# Mutating a minibinder against DsrF

The target is the sulfur relay protein DsrF from Piscirickettsia.

Target sequence: MTSLAIILQSAPYGNHSAQSGLNAALAASAIIEDLGLFFIADGILQLKSHQDTNTLQCKNQLAVYQLLELYDIKNVYLDQHSLQQYGLSTRELDYDYPYLSRTEIYQKIHSYSHILSF

Starting binder sequence: MTKEQIAKNYKALAKAVEENADDMDPQDVEAMRTLLDLLEEKQTEKDLEAAARFFRILVGLRNEMVAAGKKSGKPIEPFTLDN

Predicted complex (target, then binder):
Amino acid sequence: MTSLAIILQSAPYGNHSAQSGLNAALAASAIIEDLGLFFIADGILQLKSHQDTNTLQCKNQLAVYQLLELYDIKNVYLDQHSLQQYGLSTRELDYDYPYLSRTEIYQKIHSYSHILSF
Amino acid sequence: MTKEQIAKNYKALAKAVEENADDMDPQDVEAMRTLLDLLEEKQTEKDLEAAARFFRILVGLRNEMVAAGKKSGKPIEPFTLDN
Repeated sequence: MTSLAIILQSAPYGNHSAQSGLNAALAASAIIEDLGLFFIADGILQLKSHQDTNTLQCKNQLAVYQLLELYDIKNVYLDQHSLQQYGLSTRELDYDYPYLSRTEIYQKIHSYSHILSF
Repeated sequence: MTKEQIAKNYKALAKAVEENADDMDPQDVEAMRTLLDLLEEKQTEKDLEAAARFFRILVGLRNEMVAAGKKSGKPIEPFTLDN
């Protein structure tokens, strides 16, 4: 069965990787039923509810959860280790996505037939 | 788009990706190849509208990746859909 894991590990500013990863997920959601998004490392910062607070440099970001809901992307997983490193909580992210340990992240990602990293 | 147009545009986009590979970050080339493979695997699906939407987003993504990665200093024209 065809499945795709997209690993989002780039911060929402400073380069194009975060935008490329989100666009790849939106494209894949049109044809892939088993699509999983994994926010790890700096990628967890893409989910902060106030990404516009750094308005001098990062004005091109849409609210990520709105995009995920609009495109009906439901399999979204957050790296617990990265959340703890940045001191973030569910309320600061405005999401109720599952938090996974690093072991769980690795195991779940490797259950997919295709893996992309951004 | 018809199934035949999608297949034709897929081949053209795949060619464009390989012709510009040296001007893209390696991770972006791998991503485009994977996404194009997924489109090819799904072309037999009954929802042609979904395939066309996927393809349009994919074209935009490739053009952004090429623009962001242009290290050769050569002009690179955006890929456009063949009507």

All structures and binding effects here are computed, and experiments would be needed to confirm them.

## 1. Isoleucine in place of Leu38

Leu38, in binder helix 2, rests against target Leu4, Ile32 and His114. What happens with its isomer, isoleucine?

Result: The mutation is computed to be favorable, and this mutant becomes the running best. Ile38 keeps those contacts and adds target Thr2, while binder Asp25 gains a hydrogen bond to target His16. Branching nearer the backbone may fit this largely nonpolar patch better.

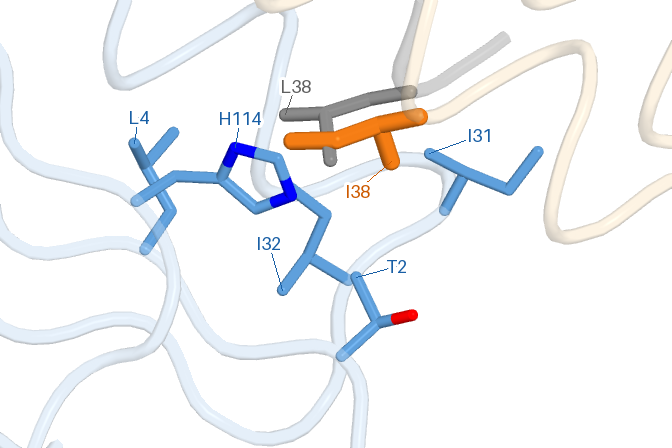
Binder Leu38 (old, gray) and isoleucine (new, orange) are shown with target Thr2, Leu4, Ile31, Ile32 and His114 (blue). The close-ups each come from a single predicted structure, whose polar contacts are dashed; the text goes by what most predictions agree on, which may be fewer bonds.

## 2. Methionine in place of Ala31

Ala31, also in binder helix 2, touches target Leu116 and Phe118. How does a longer nonpolar side chain fare?

Result: Methionine is computed to be strongly unfavorable. No reliable bound arrangement emerges, which suggests that there is little room here.

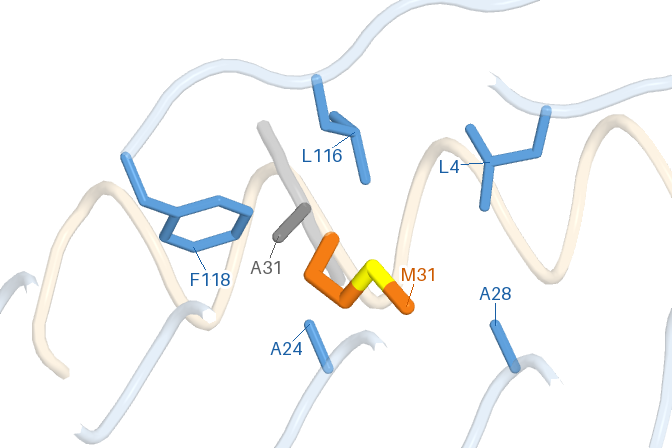
Methionine replaces binder Ala31 near target Leu4, Ala24, Ala28, Leu116 and Phe118.

## 3. Serine in place of Asp25

From a binder loop, Asp25 lies against target His16 and hydrogen-bonds to it. What does serine change?

Result: This mutant is computed to be unfavorable. Ser25 makes no consistent target contact, and binder Gln27 loses its hold on target Ser17 and Phe118, although some packing appears elsewhere. Serine is probably too short to reach the histidine.

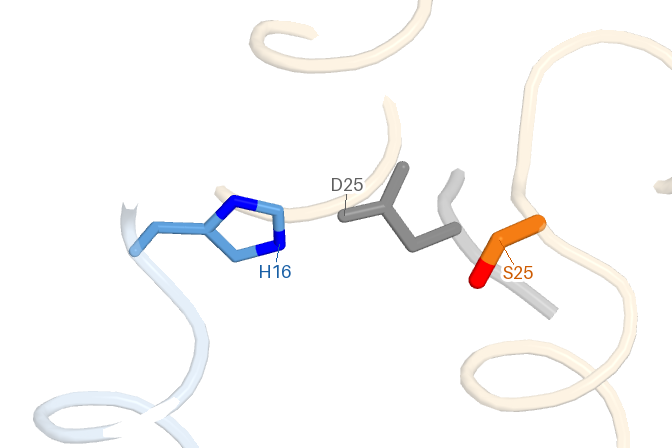
Serine replaces binder Asp25 near target His16.

## 4. Histidine in place of Ile38

Binder Ile38 nestles among target Thr2, Leu4, Ile32 and His114. What is the effect of an imidazole ring here?

Result: The effect is computed to be highly unfavorable, and the binder cannot be placed with confidence. A flat, polar ring likely suits this patch less than aliphatic leucine or isoleucine.

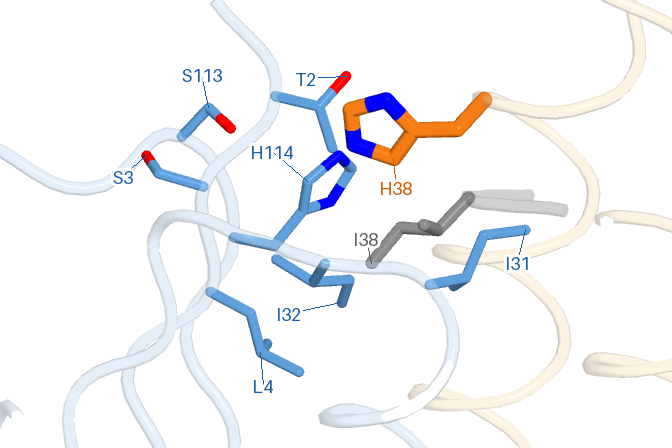
The mutant with histidine in place of Ile38 is overlaid on the earlier pose, beside target Thr2, Ser3, Leu4, Ile31, Ile32, Ser113 and His114.

## 5. Phenylalanine in place of Gln27

Gln27, in binder helix 2, hydrogen-bonds to target Ser17 and touches target Phe118. How does phenylalanine compare?

Result: It is computed to be unfavorable by a wide margin. Phe27 only grazes target Ser117, the binder shifts, and its Asp25 loses target His16. A bulky, nonpolar ring may be hard to accommodate at this partly polar site.

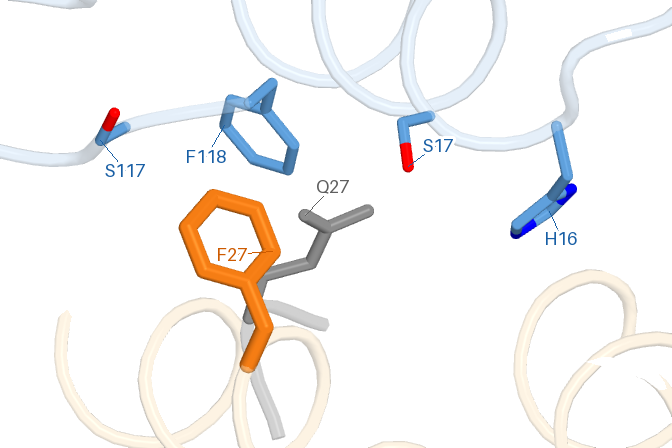
Phenylalanine replaces binder Gln27 near target His16, Ser17, Ser117 and Phe118.

## 6. Histidine in place of Asp28

In binder helix 2, Asp28 hydrogen-bonds to target His16. What follows when histidine takes its place?

Result: The exchange is computed to be unfavorable. His28 leans on target Phe118 instead, and binder Asp25 and Gln27 lose their hydrogen bonds too. The carboxylate may help organize this polar cluster.

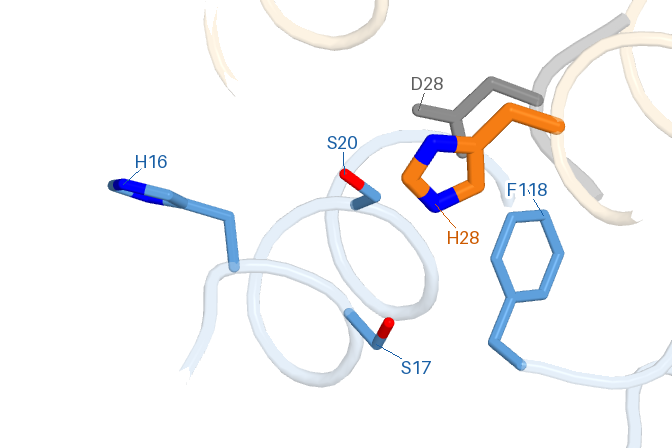
Histidine replaces binder Asp28 near target His16, Ser17, Ser20 and Phe118.

## 7. Serine in place of Ala31

Binder Ala31 presents a methyl group to target Leu116 and Phe118. What does adding a hydroxyl do?

Result: Serine is computed to be unfavorable. It hydrogen-bonds to the backbone of target Ser117 and keeps target Phe118, but loses Leu116. The binder moves, and its Asp25 and Gln27 give up hydrogen bonds while its Asp28 gains one. Taken with methionine, this suggests that the site prefers something both small and nonpolar.

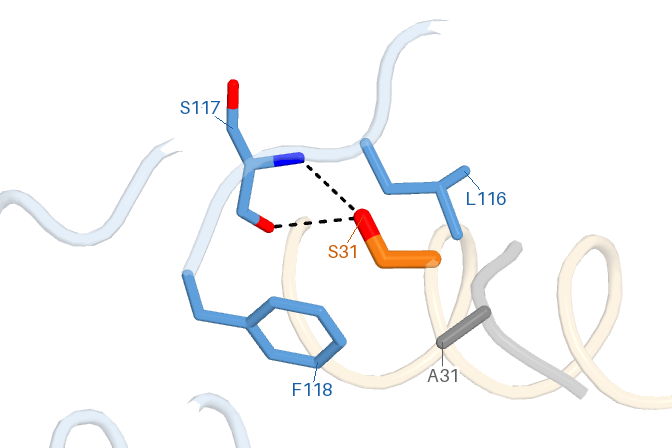
Serine replaces binder Ala31 near target Leu116, Ser117 and Phe118.

## 8. Serine in place of Thr34

Thr34, in binder helix 2, sits against target His114 and Leu116. Does removing its methyl group matter?

Result: The removal is computed to be very unfavorable, leaving no dependable model of the complex. The methyl may supply important packing, though there are no mutant contacts to confirm this.

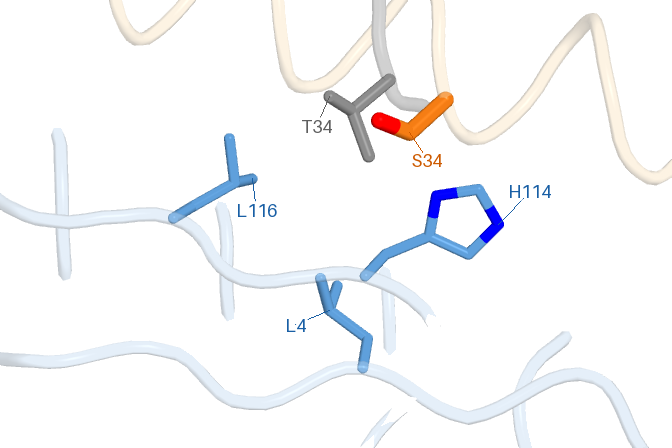
The mutant with serine in place of Thr34 is overlaid on the earlier pose, beside target Leu4, His114 and Leu116.

## 9. Tryptophan in place of Leu35

In the running best, Leu35 of helix 2 touches target Ala28. How does tryptophan perform there?

Result: Tryptophan is computed to be strongly unfavorable. The binder finds no convincing placement, plausibly because the large indole holds the two surfaces apart.

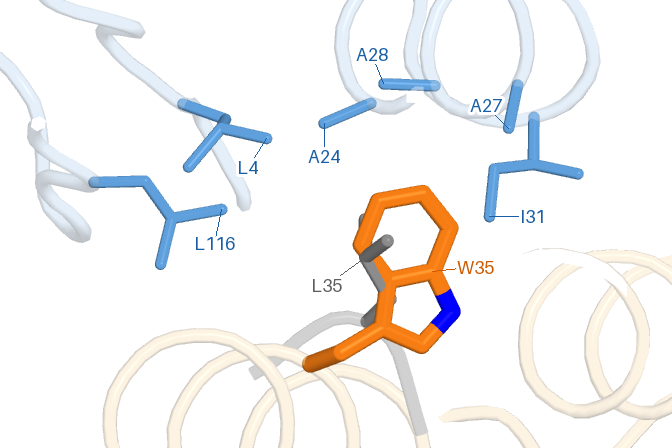
Tryptophan replaces binder Leu35 near target Leu4, Ala24, Ala27, Ala28, Ile31 and Leu116.

## 10. Methionine in place of Lys42

Lys42, in a binder loop, lies against target Ile31. What does an uncharged chain do here?

Result: The mutation is computed to be roughly neutral and is not kept. Met42 touches the same isoleucine, so the charge appears to matter little.

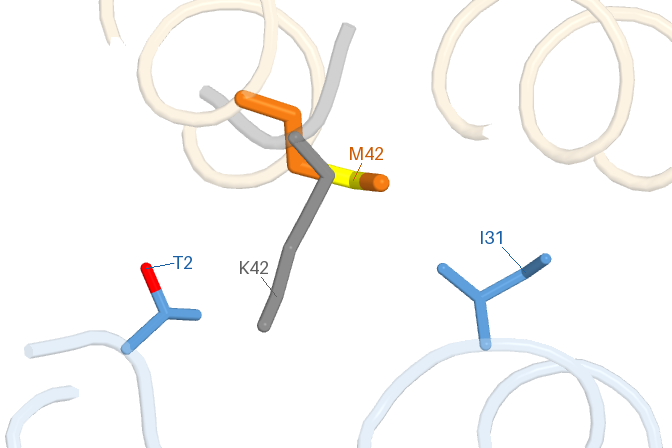
Methionine replaces binder Lys42 near target Thr2 and Ile31.

## 11. Phenylalanine in place of Leu61

Leu61, in binder helix 3, meets Asn23 and Ala24 on a target helix. What happens with an aromatic side chain?

Result: Phenylalanine is computed to be strongly favorable and joins Ile38 in the running best. It keeps both contacts and adds target Ser20. The binder shifts, bringing its Leu35, Leu39 and Ile57 against target Ala24, Ile31 and Leu26, respectively. Broader packing over the helix's small side chains seems to outweigh the hydrogen bonds lost between binder Asp25 and Asp28 and target His16.

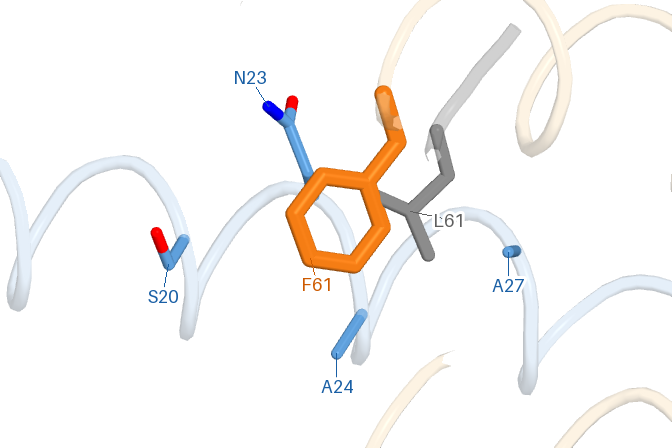
Phenylalanine replaces binder Leu61 near target Ser20, Asn23, Ala24 and Ala27.

## 12. Tyrosine in place of Glu64

Glu64, in binder helix 3, now hydrogen-bonds to target Gln19 and Asn23. How does tyrosine fare?

Result: This mutant is computed to be highly unfavorable. Tyr64 rests on target His16 and Gln19 but forms neither hydrogen bond. New packing, here and elsewhere, apparently cannot replace the pairing of a carboxylate with the target's amides.

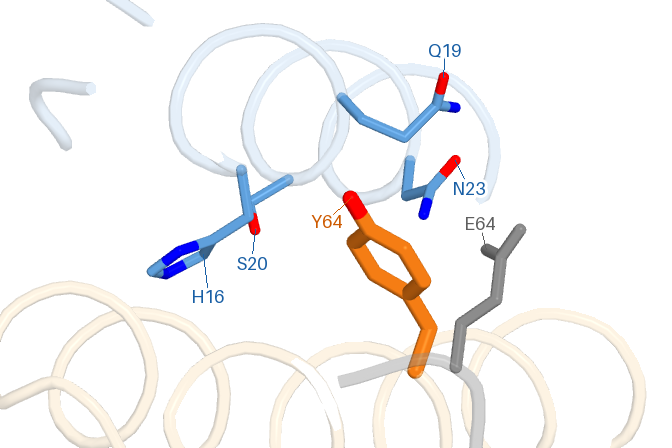
Tyrosine replaces binder Glu64 near target His16, Gln19, Ser20 and Asn23.

## 13. Valine in place of Phe61

Binder Phe61 covers target Ser20, Asn23 and Ala24. What does a compact, branched residue do instead?

Result: Valine is computed to be unfavorable. It retains only target Asn23, supporting the idea that this position rewards reach and surface area.

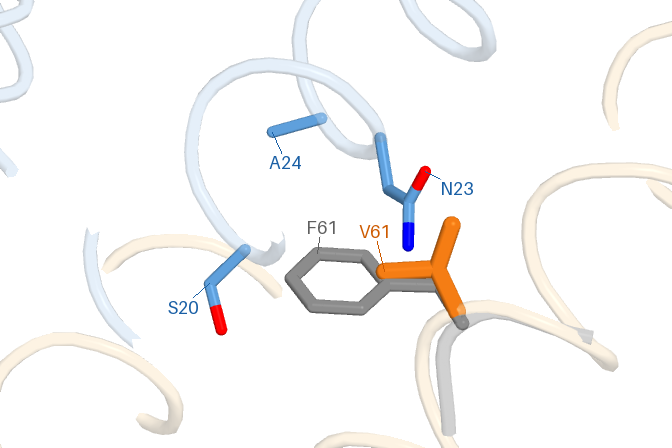
Valine replaces binder Phe61 near target Ser20, Asn23 and Ala24.

## 14. Glutamine in place of Glu64

Binder Glu64 pairs with target Gln19 and Asn23. What if its carboxylate becomes an amide?

Result: The change is computed to be unfavorable. Gln64 keeps the hydrogen bond to target Asn23 but loses the one to Gln19. Since the shape is similar, glutamate's charge or its second accepting oxygen probably makes the difference.

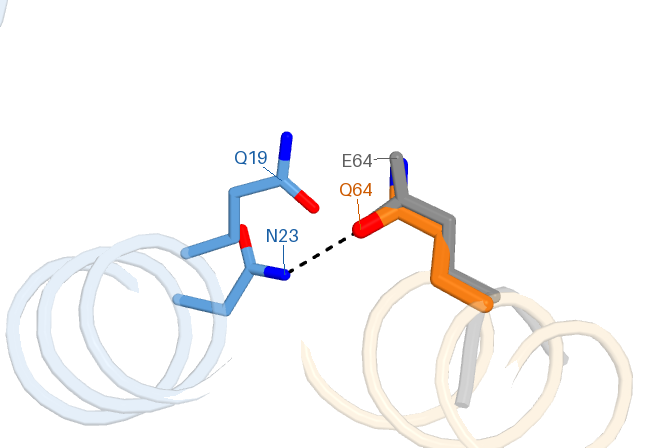
Glutamine replaces binder Glu64 near target Gln19 and Asn23.

## 15. Leucine in place of Lys42

Binder Lys42 now touches target Thr2. How does leucine compare?

Result: Leucine is computed to make little difference, so lysine stays. The contact with target Thr2 persists, and as with methionine, this loop position seems tolerant.

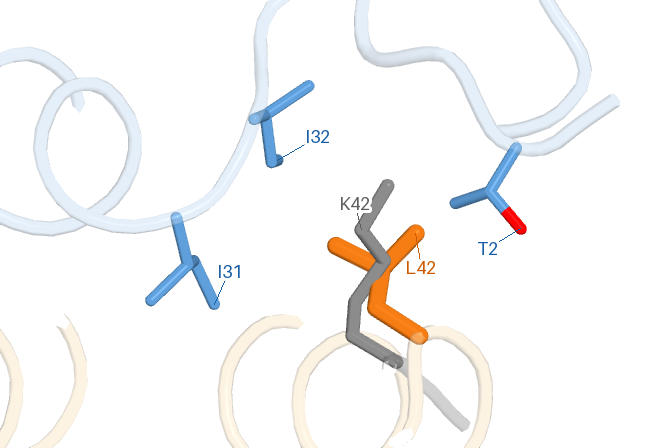
Leucine replaces binder Lys42 near target Thr2, Ile31 and Ile32.

## 16. Glycine in place of Asp47

Asp47, in binder helix 3, has no lasting contact with the target. What comes of removing its side chain?

Result: Glycine is computed to be favorable and enters the running best. It only brushes target Ala30 and Ile31, but the binder resettles. Binder Leu35 and Ile38 gain target Ile31, and binder Lys46 gains target Ala30, while some other contacts lapse. Removing a charge near nonpolar residues may permit this fit, although glycine usually costs helix stability.

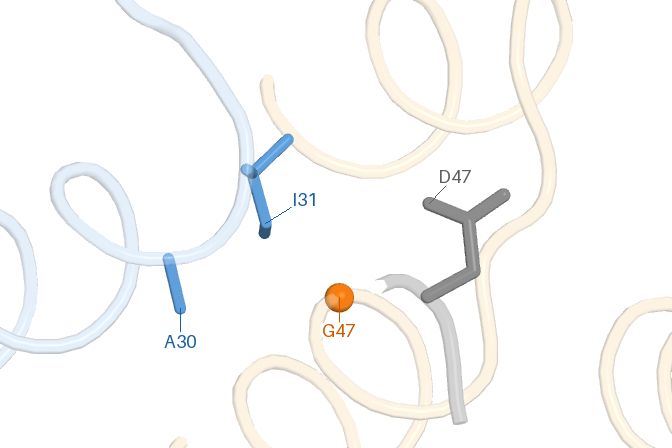
Glycine replaces binder Asp47 near target Ala30 and Ile31, with the old binder overlaid on the new pose.

## 17. Isoleucine in place of Ala51

Ala51, in binder helix 3, makes glancing contact with target Ile31. What does a larger nonpolar residue do?

Result: The effect is computed to be about neutral, and alanine is retained. Ile51 reaches target Ala27 and Ile31, but binder Ile38 loses target His114 and binder Ala50 loses target Ala27. The gains and losses may cancel.

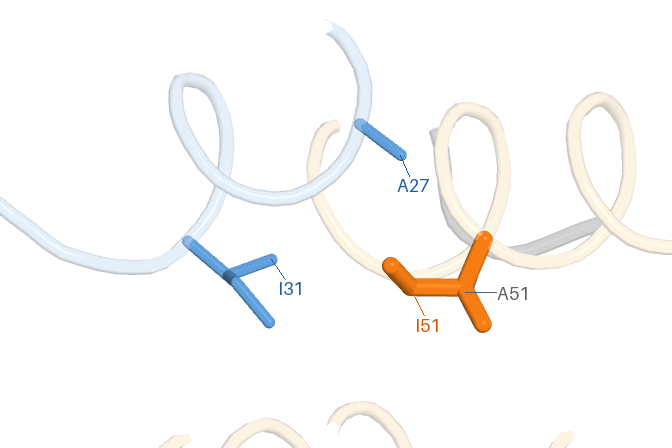
Isoleucine replaces binder Ala51 near target Ala27 and Ile31.

## 18. Aspartate in place of Gln27

Binder Gln27 still hydrogen-bonds to target Ser17 and touches target Phe118. What happens with a shorter, acidic residue?

Result: Aspartate is computed to be essentially neutral and is not adopted. It loses the hydrogen bond and merely skims target Ser117 and Phe118. That bond seems dispensable in this design, so phenylalanine's earlier penalty may reflect its bulk or nonpolar character.

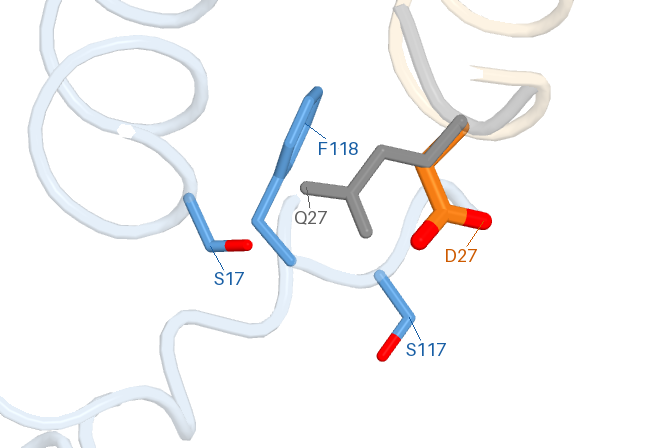
Aspartate replaces binder Gln27 near target Ser17, Ser117 and Phe118.

## What the target wants from a binder

The overall best carries Ile38, Gly47 and Phe61. Relative to the start it is computed to be strongly favorable, with a confidently predicted interface.

Final binder sequence: MTKEQIAKNYKALAKAVEENADDMDPQDVEAMRTLLDILEEKQTEKGLEAAARFFRILVGFRNEMVAAGKKSGKPIEPFTLDN

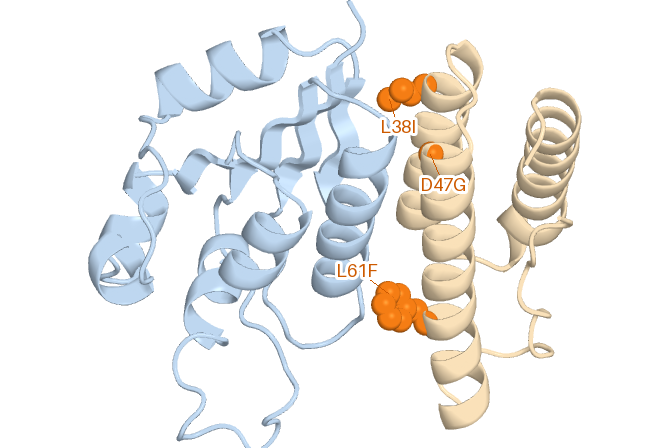
The final complex shows the target in pale blue and the binder in pale orange, with the mutated side chains as orange spheres.

Along binder helix 2, the predictions favor closely sized packing residues. Small Ala31 and methyl-bearing Thr34 face the target strand holding His114, Leu116 and Phe118. Aliphatic binder Leu35 meets target Ala28 and Ile31, and binder Ile38 fits the patch around target Leu4 and Ile32.

On binder helix 3, they favor a broad aromatic ring at 61, glutamate at 64, and glycine over aspartate at 47. Partners change as the binder shifts: in the final model, its Phe61 lies against target His16 and Gln19, its Glu64 hydrogen-bonds to target His16, and its Phe54 covers target Asn23, Ala24 and Ala27.

The predictions also favor aspartate at binder positions 25 and 28, at least in the earlier pose, and a polar residue at 27. Binder positions 42 and 51 tolerate the replacements tried. The changes they advise against are added bulk at binder positions 27, 31 or 35, polar groups at 31 or 38, smaller side chains at 34 or 61, and loss of the carboxylate at 64.